# A Helical Minibinder Against a Gemmobacter Head-Tail Adaptor Protein

The target is a head-tail adaptor protein from Gemmobacter. Its binding site spans strands and loops, and mixes hydrophobic side chains with charged ones.

Target sequence: MGVIVQKIPLLDTRTAFDEPTGVTTATGGQITAWAERISGIWAGFRYLRGGEVVLAARLSGKQPAVVTVRLAPETLAIKPHWRLRNLRDGLVYEIKAIVPTADRAFLEITCEATK

Starting minibinder, 76 residues: GLREMALKAPELAQMIYNKWVPQGTERGYRLFGKYTDRIYAILDLYHDRAEKGESTEEAKRLMAELREEIIEAVNQ

A model of the two together, with the target as the first chain:
Amino acid sequence: MGVIVQKIPLLDTRTAFDEPTGVTTATGGQITAWAERISGIWAGFRYLRGGEVVLAARLSGKQPAVVTVRLAPETLAIKPHWRLRNLRDGLVYEIKAIVPTADRAFLEITCEATK
Amino acid sequence: GLREMALKAPELAQMIYNKWVPQGTERGYRLFGKYTDRIYAILDLYHDRAEKGESTEEAKRLMAELREEIIEAVNQ
Repeated sequence: MGVIVQKIPLLDTRTAFDEPTGVTTATGGQITAWAERISGIWAGFRYLRGGEVVLAARLSGKQPAVVTVRLAPETLAIKPHWRLRNLRDGLVYEIKAIVPTADRAFLEITCEATK
Repeated sequence: GLREMALKAPELAQMIYNKWVPQGTERGYRLFGKYTDRIYAILDLYHDRAEKGESTEEAKRLMAELREEIIEAVNQ
């Protein structure tokens, strides 16, 4: 009873999150545009190295990662079809999954960037 | 530097977490959120001042004061 269950992650990297929007080109085609919905959120990056699937992604020039942010009203708005950007190095990540931690204090975002 | 300030955040958040989050109550989650909001607002201030080449001493002072407040709050 009263068990300590989680070590608080280090959130040392600024990130931004963008929602995709549709844009019709002058020729009538559709392209994806991005609207920034969250700016300047502190996040922790954990770069994945293990497992055959992870290794294959890295050999193809992708960088899989789990990105942790605080669970908050603004981060609850993040959707799997959004993208995230690491504001320190400029890399852009495609979001694959969003899962809250068991203690409901954080969100863990599985994502990939092309290096 | 910013790295040193960022390392203080999980230490302070851990103290608040240990006190209130395991209770599983809505009040405990609100208190955790309240303190972590303040911790990261100070880290934002530090970052913004450092980016502009301005003094970061106010942010350092605020973090030290918040640390003292958190220590008192968790030891009640």

All structures and outcomes described here come from computation, and none from measurement.

On the target, one loop presents Gln6, Ile8 and Leu10, and another Asp103, Arg104 and Ala105. The strands supply Asp12, Arg14, Trp42, Arg70 and Phe106. The binder meets this surface with its first two helices. Mutations always refer to the binder, and each variant is made from and compared with the running best, initially the starting design.

## T36R+D37E+L43F

On binder helix 2, Thr36 hydrogen-bonds to target Arg70, Asp37 forms a salt bridge with the same arginine, and Leu43 rests against target Trp42. The predicted effect on binding is strongly unfavorable. No reliable bound arrangement emerges. An arginine placed beside Arg70 may repel it, although any of the three mutations could be responsible.

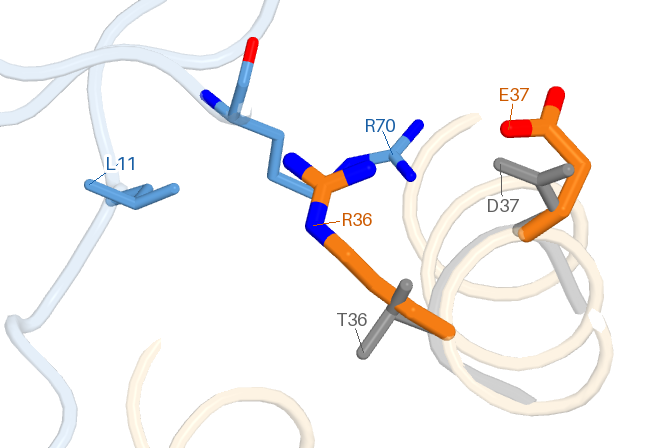
T36R and D37E, laid onto the earlier pose near target Leu11 and Arg70, with old side chains gray, new ones orange and target residues blue. Each close-up shows one of several predicted models, with close polar atoms joined by dashes; a bond that most other predictions lack is treated as absent in the text.

## A6N+N18L

On binder helix 1, Ala6 grazes target Leu10 and Asp12, and Asn18 grazes target Ile4. For this binder, the pair is predicted to hinder binding. Neither new side chain makes a firm contact. Some interactions appear elsewhere, but binder Arg3, Leu7 and Pro10 release target Asp12, Leu10 and Ile8, respectively, which suggests that the start of helix 1 sits less well.

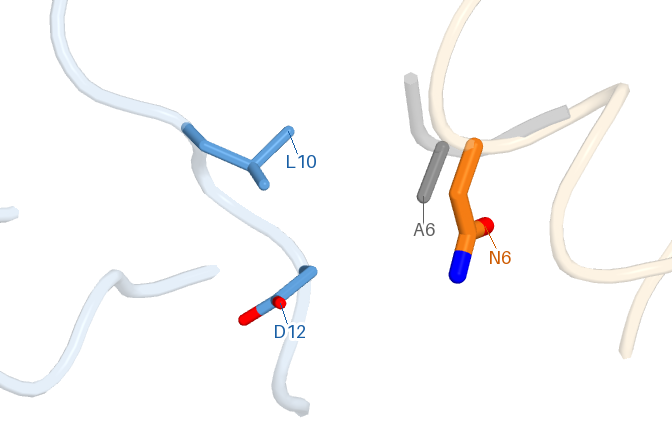
A6N beside target Leu10 and Asp12.

## P22D+H47E+D48G

Binder Pro22, on helix 1, brushes target Val3 and Ile4. On helix 2, His47 lies against target Arg14 and Trp42, while Asp48 has no stable partner. The computed verdict on this variant is detrimental. Binder Glu47 keeps the packing and adds a salt bridge to Arg14, but binder Phe32 leaves target Ile8. That loss, or the poor helix propensity of glycine, may outweigh the new charge pair.

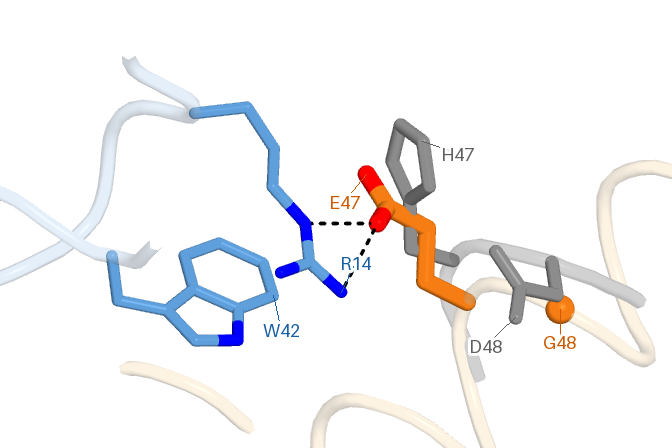
H47E and D48G with target Arg14 and Trp42.

## V21A+F32L+H47Y

Binder Val21 just reaches target Asp103, binder Phe32 sits against target Ile8 and Ala105, and binder His47 meets target Arg14 and Trp42. The modelled outcome is a large loss of binding. The binder can no longer be placed with confidence. Shrinking Phe32 could leave a gap in the interface, but its effect is not isolated.

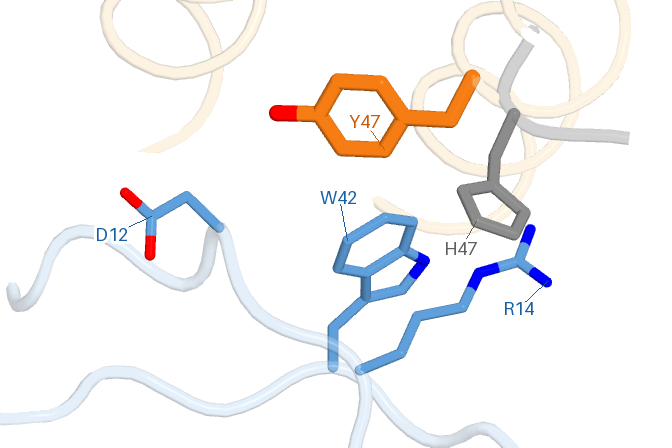
H47Y near target Asp12, Arg14 and Trp42.

## Y17H+P22I+D37E

Tyr17, on binder helix 1, nestles among target Val5, Gln6, Ile8 and Asp103 and hydrogen-bonds to the last. Binder Pro22 skims the target's N-terminus, and binder Asp37 pairs with target Arg70. The predicted effect on binding is essentially null.

His17 retains the Ile8 contact and the bond to Asp103, perhaps enough to stand in for tyrosine. Ile22 and Glu37 make only glancing contacts, and binder Thr36 also loses its bond to Arg70, so the polar links to that arginine may contribute little.

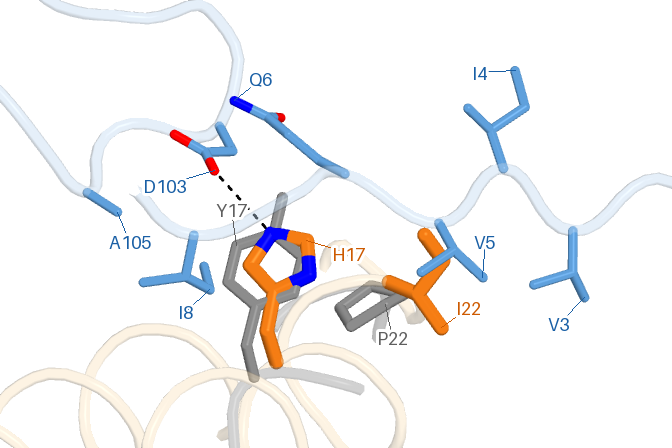
Y17H and P22I with target Val3, Ile4, Val5, Gln6, Ile8, Asp103 and Ala105.

## L43Y+D44W

Binder Leu43 and Asp44 both engage target Trp42, the first by packing and the second by a hydrogen bond. These mutations are expected to hinder binding. Trp44 lies against the target tryptophan but forfeits the hydrogen bond, and Tyr43 meets target Asp12 instead. Binder Arg3 loses its salt bridge to that aspartate, and binder Leu7 and Pro10 lose their packing. The larger rings may displace the start of helix 1, at a cost that new contacts elsewhere do not repay.

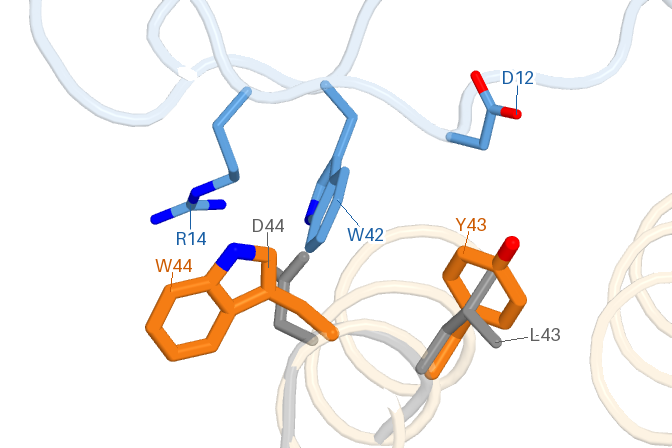
L43Y and D44W near target Asp12, Arg14 and Trp42, with the old binder laid onto the new pose.

## Y17F+F32A

Binder Tyr17 and Phe32 both cover target Ile8, with the tyrosine also bonding to target Asp103 and the phenylalanine touching target Ala105. The variant is computed to be severely detrimental. It yields no dependable model of the complex. Removing a hydroxyl at one position and a whole ring at the other plausibly weakens the hold on both target loops.

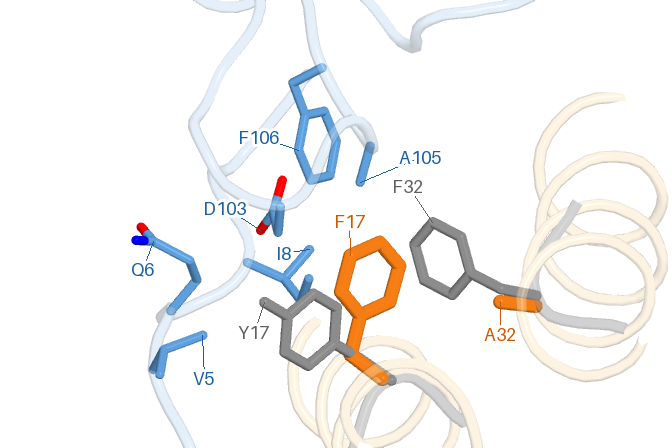
Y17F and F32A, laid onto the earlier pose among target Val5, Gln6, Ile8, Asp103, Ala105 and Phe106.

## R3E+N18L+D44E

Binder Arg3 forms a salt bridge with target Asp12, binder Asn18 lightly touches target Ile4, and binder Asp44 hydrogen-bonds to target Trp42. The outcome is a large predicted loss of binding. The binder's position is too uncertain to assign contacts. Charge reversal opposite Asp12 is a reasonable suspect, since it would turn attraction into repulsion.

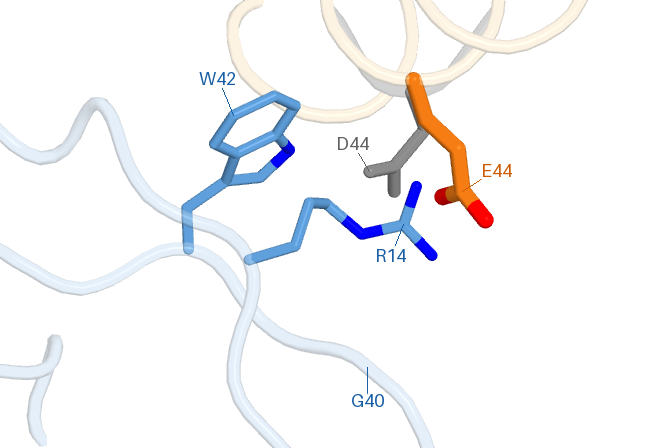
D44E with target Arg14, Gly40 and Trp42.

## Q14H+Y29R+Y40W

Binder Gln14 hydrogen-bonds to the target backbone at Gln6 and Ile8. Binder Tyr29 does so at Asp103 while leaning on target Arg104, and binder Tyr40 fits among target Leu11, Trp42 and Arg70. The prediction for this combination is strongly unfavorable, with no well-defined binding geometry. Histidine may fail to reproduce the glutamine's backbone bonds, arginine may repel Arg104, or tryptophan may be too bulky.

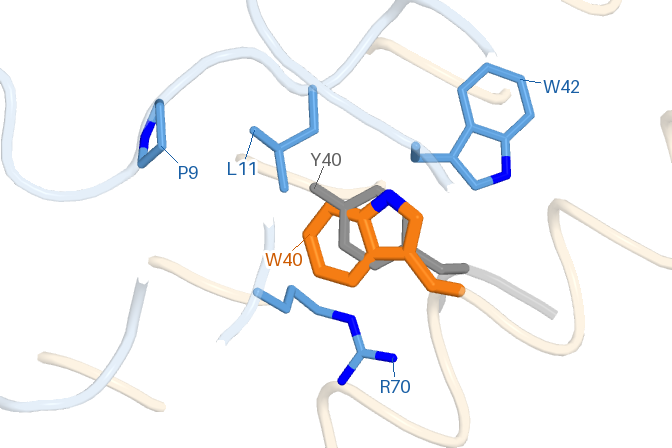
Y40W among target Pro9, Leu11, Trp42 and Arg70.

## R3E+N18S+D44E

Binder Arg3 and Asp44, partners of target Asp12 and Trp42, again become glutamates, while Asn18, near target Ile4, now becomes serine. In the model, this set greatly hinders binding.

Glu3 has no lasting contact, and Ser18 only grazes target Val5. Glu44 gains a salt bridge to target Arg14 but lacks the hydrogen bond to Trp42. Binder Leu7, Pro10 and Ala13 all lose their packing on the target's Ile8 and Leu10 stretch. Similar outcomes with two different residues at position 18 point toward R3E, D44E or both.

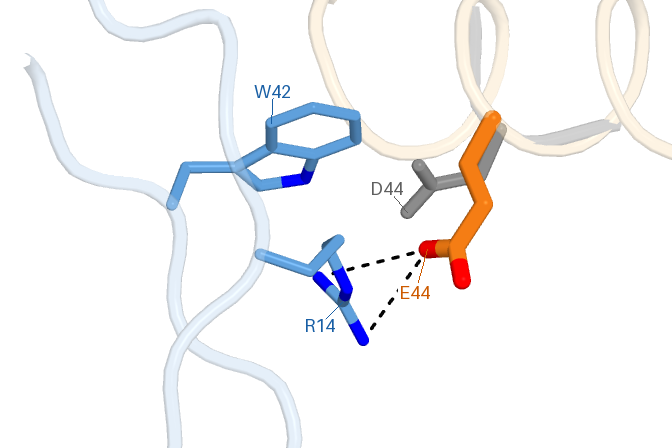
D44E beside target Arg14 and Trp42, with the old binder laid onto the new pose.

## V21T+D37S

Binder Val21 lies at the edge of target Asp103, and binder Asp37 pairs with target Arg70. The computed verdict is that the change is inconsequential, so the starting design remains the running best. Thr21 has no stable partner, Ser37 scarcely reaches Arg70, and binder Thr36 loses its bond there. Once again, these links to Arg70 appear dispensable.

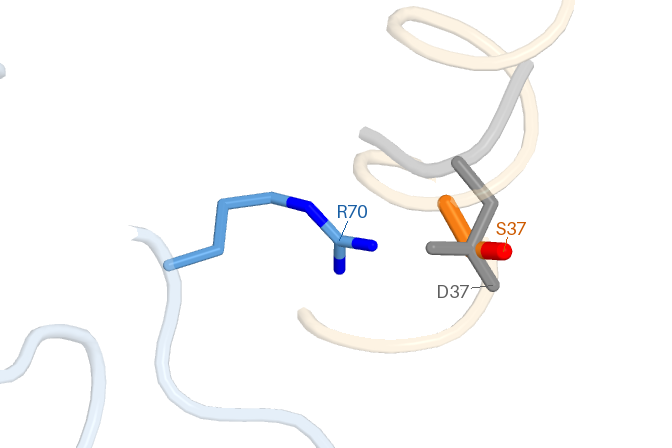
D37S beside target Arg70.

## A6I+Y17H+F32Y

Binder Ala6 makes only faint contact with target Leu10 and Asp12. Binder Tyr17 spans the two target loops, as does Phe32 through target Ile8 and Ala105. The outcome is a predicted gain in binding, and this variant becomes the running best.

Ile6 now reaches target Trp42 and presses against Asp12. His17 keeps the packing on both loops without bonding to target Asp103, which instead hydrogen-bonds to Tyr32. Binder Val21 and Tyr29 also close in on Asp103, while binder Thr36 releases target Arg70 and binder Tyr40 leaves Trp42. Since Y17H appeared earlier in a neutral variant, the fuller side chain at position 6 and the hydroxyl at 32 are the likelier contributors, though neither is tested alone.

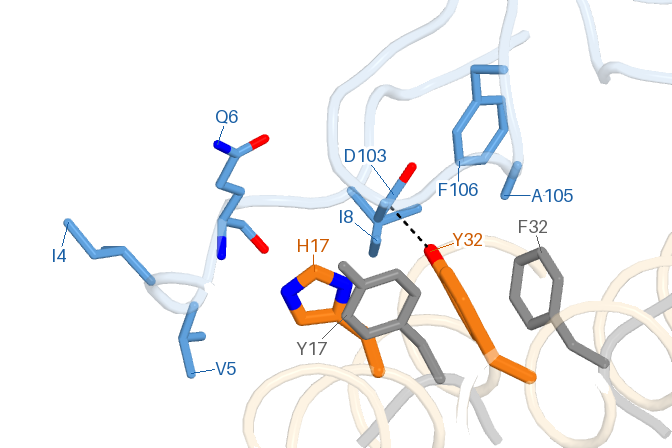
Y17H and F32Y with target Ile4, Val5, Gln6, Ile8, Asp103, Ala105 and Phe106.

## P10L+H17Y

Binder Pro10 rests on target Ile8 and Leu10. Binder His17, which here reverts to tyrosine, touches target Val5, Gln6, Ile8 and Asp103. The predicted effect on binding is favorable, and both mutations are carried forward.

The new leucine covers the same two target residues and, unlike proline, has a backbone NH to support the helix. Tyr17 hydrogen-bonds to Gln6 and Asp103 and extends its packing to target Ala105 and Phe106. Binder Tyr40 regains target Trp42, although binder Leu7, Ala13 and Tyr29 give up some packing. A more regular helix, a better-filled space between the loops, or both could explain the gain.

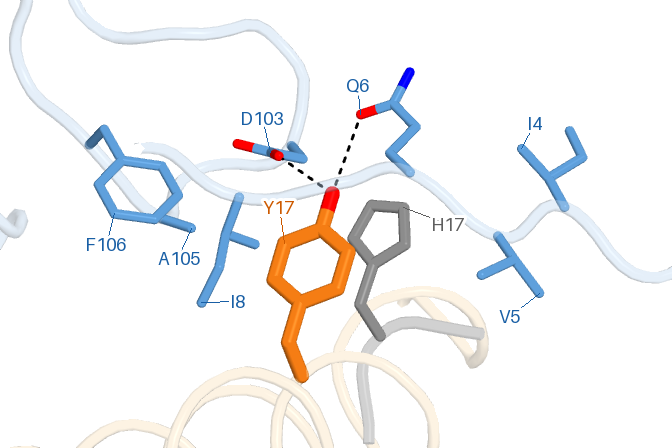
H17Y among target Ile4, Val5, Gln6, Ile8, Asp103, Ala105 and Phe106.

## Y17L+L43I

Binder Tyr17 now links target Gln6 and Asp103, and binder Leu43 lies against target Trp42. For this binder, the pair is predicted to hinder binding severely. No trustworthy complex results. Leucine has neither the ring nor the hydrogen-bonding ability shared by tyrosine and histidine, which makes position 17 the likelier cause, but the β-branched Ile43 may also fit poorly.

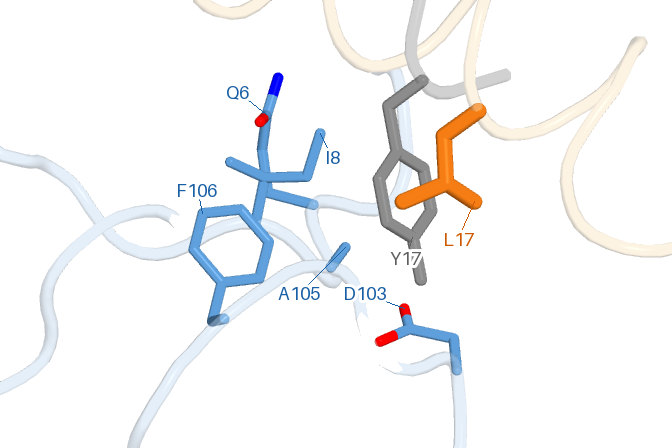
Y17L with target Gln6, Ile8, Asp103, Ala105 and Phe106.

## L10W+A13Y

Binder Leu10 covers target Ile8 and the target's own Leu10, while binder Ala13 only skims Ile8. The variant is computed to be detrimental. Trp10 hydrogen-bonds to the target backbone at Ile8 and Pro9, and Tyr13 meets target Ile8 and Phe106. However, binder Gln14 loses its backbone bonds to target Gln6 and Ile8. The large rings seem to gain their contacts at the expense of a more valuable anchor.

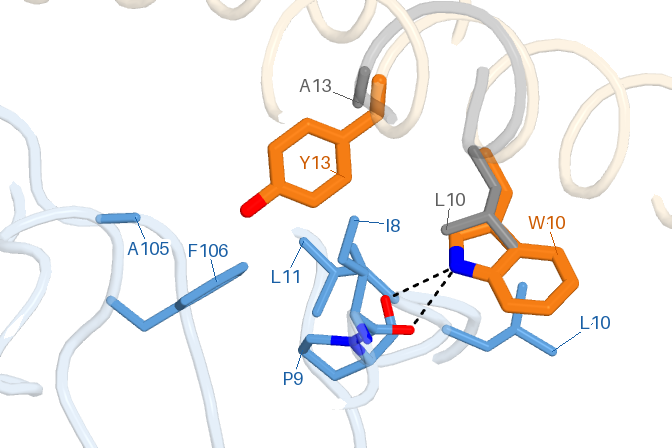
L10W and A13Y with target Ile8, Pro9, Leu10, Leu11, Ala105 and Phe106.

## I6F+D37S+D44N

Binder Ile6 sits against target Asp12 and Trp42, and binder Asp37 pairs with target Arg70. In the running best, Asp44 both bonds to Trp42 and forms a salt bridge with target Arg14. The modelled outcome is a loss of binding.

Phe6 spreads onto target Leu10 and Leu11, but binder Leu2 and His47 lose their packing on Trp42. Asn44 hydrogen-bonds to Arg14, Trp42 and the backbone of target Gly40, yet cannot form a salt bridge. Ser37 gives up the pairing with Arg70, as it did in an earlier neutral variant, so crowding near Trp42 or the lost charge at position 44 is more suspect.

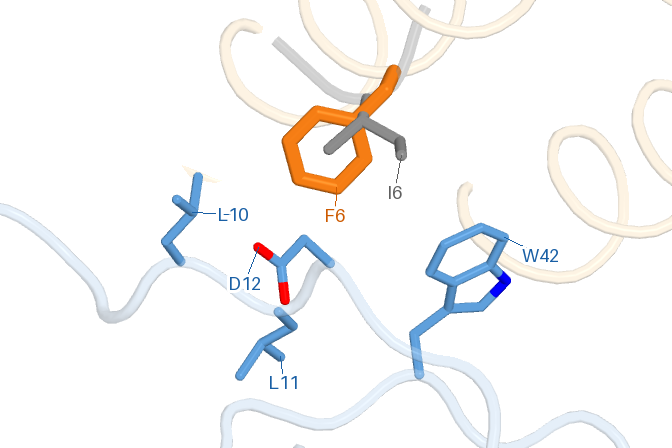
I6F among target Leu10, Leu11, Asp12 and Trp42.

## L2I+E26R

Leu2, on binder helix 1, touches target Trp42, and Glu26, on helix 2, forms a salt bridge with target Arg104. The expected effect on binding is null, and the running best is retained. Ile2 preserves the tryptophan contact, while Arg26 finds no steady partner. The lost salt bridge may be worth little, or may be offset by a renewed bond from binder Tyr29 to the backbone of target Asp103.

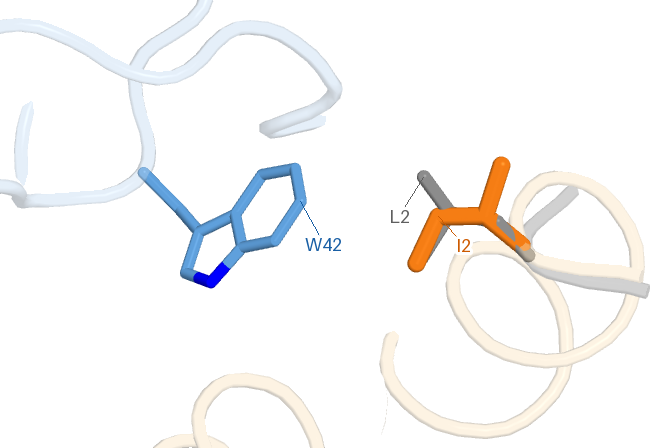
L2I beside target Trp42.

## The final design: A6I+P10L+F32Y

The overall best is the design produced by P10L+H17Y. With position 17 back at tyrosine, it differs from the start by A6I+P10L+F32Y. It is predicted to bind far better than the starting design, and its interface is modelled with confidence.

Final sequence: GLREMILKALELAQMIYNKWVPQGTERGYRLYGKYTDRIYAILDLYHDRAEKGESTEEAKRLMAELREEIIEAVNQ

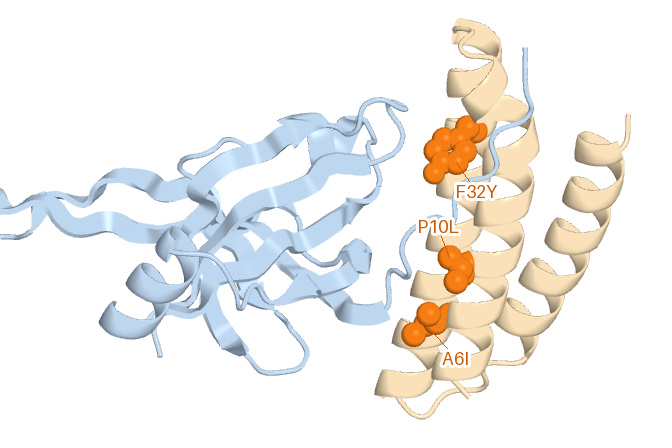
The final complex, with the target pale blue, the binder pale orange and the side chains changed by A6I+P10L+F32Y as orange spheres.

## What this target wants from a binder

Every variant combines mutations, so preferences at single positions remain inferences. Between the target's loops, the predictions favor rings that can also hydrogen-bond: tyrosine at binder position 17, where histidine is tolerated, and tyrosine at 32, against target Ala105. Along the target's Ile8 loop, they favor leucine at binder position 10 and a glutamine at 14 that can reach the backbone.

Around target Trp42, they favor medium-sized aliphatic side chains at binder positions 2, 6 and 43, together with binder Tyr40 and His47. Complementary charges flank this cluster, with binder Arg3 facing target Asp12, and binder Asp44 and Asp48 facing target Arg14. The salt bridges from binder positions 26 and 37 appear less important.

The predictions disfavor variants that remove the ring at binder position 17 or 32, put like charges opposite target Asp12 or Arg70, or crowd larger aromatics into positions 6, 10, 13, 43 and 44. Added contacts are not expected to strengthen binding when they cost helix 1 its hold on the target.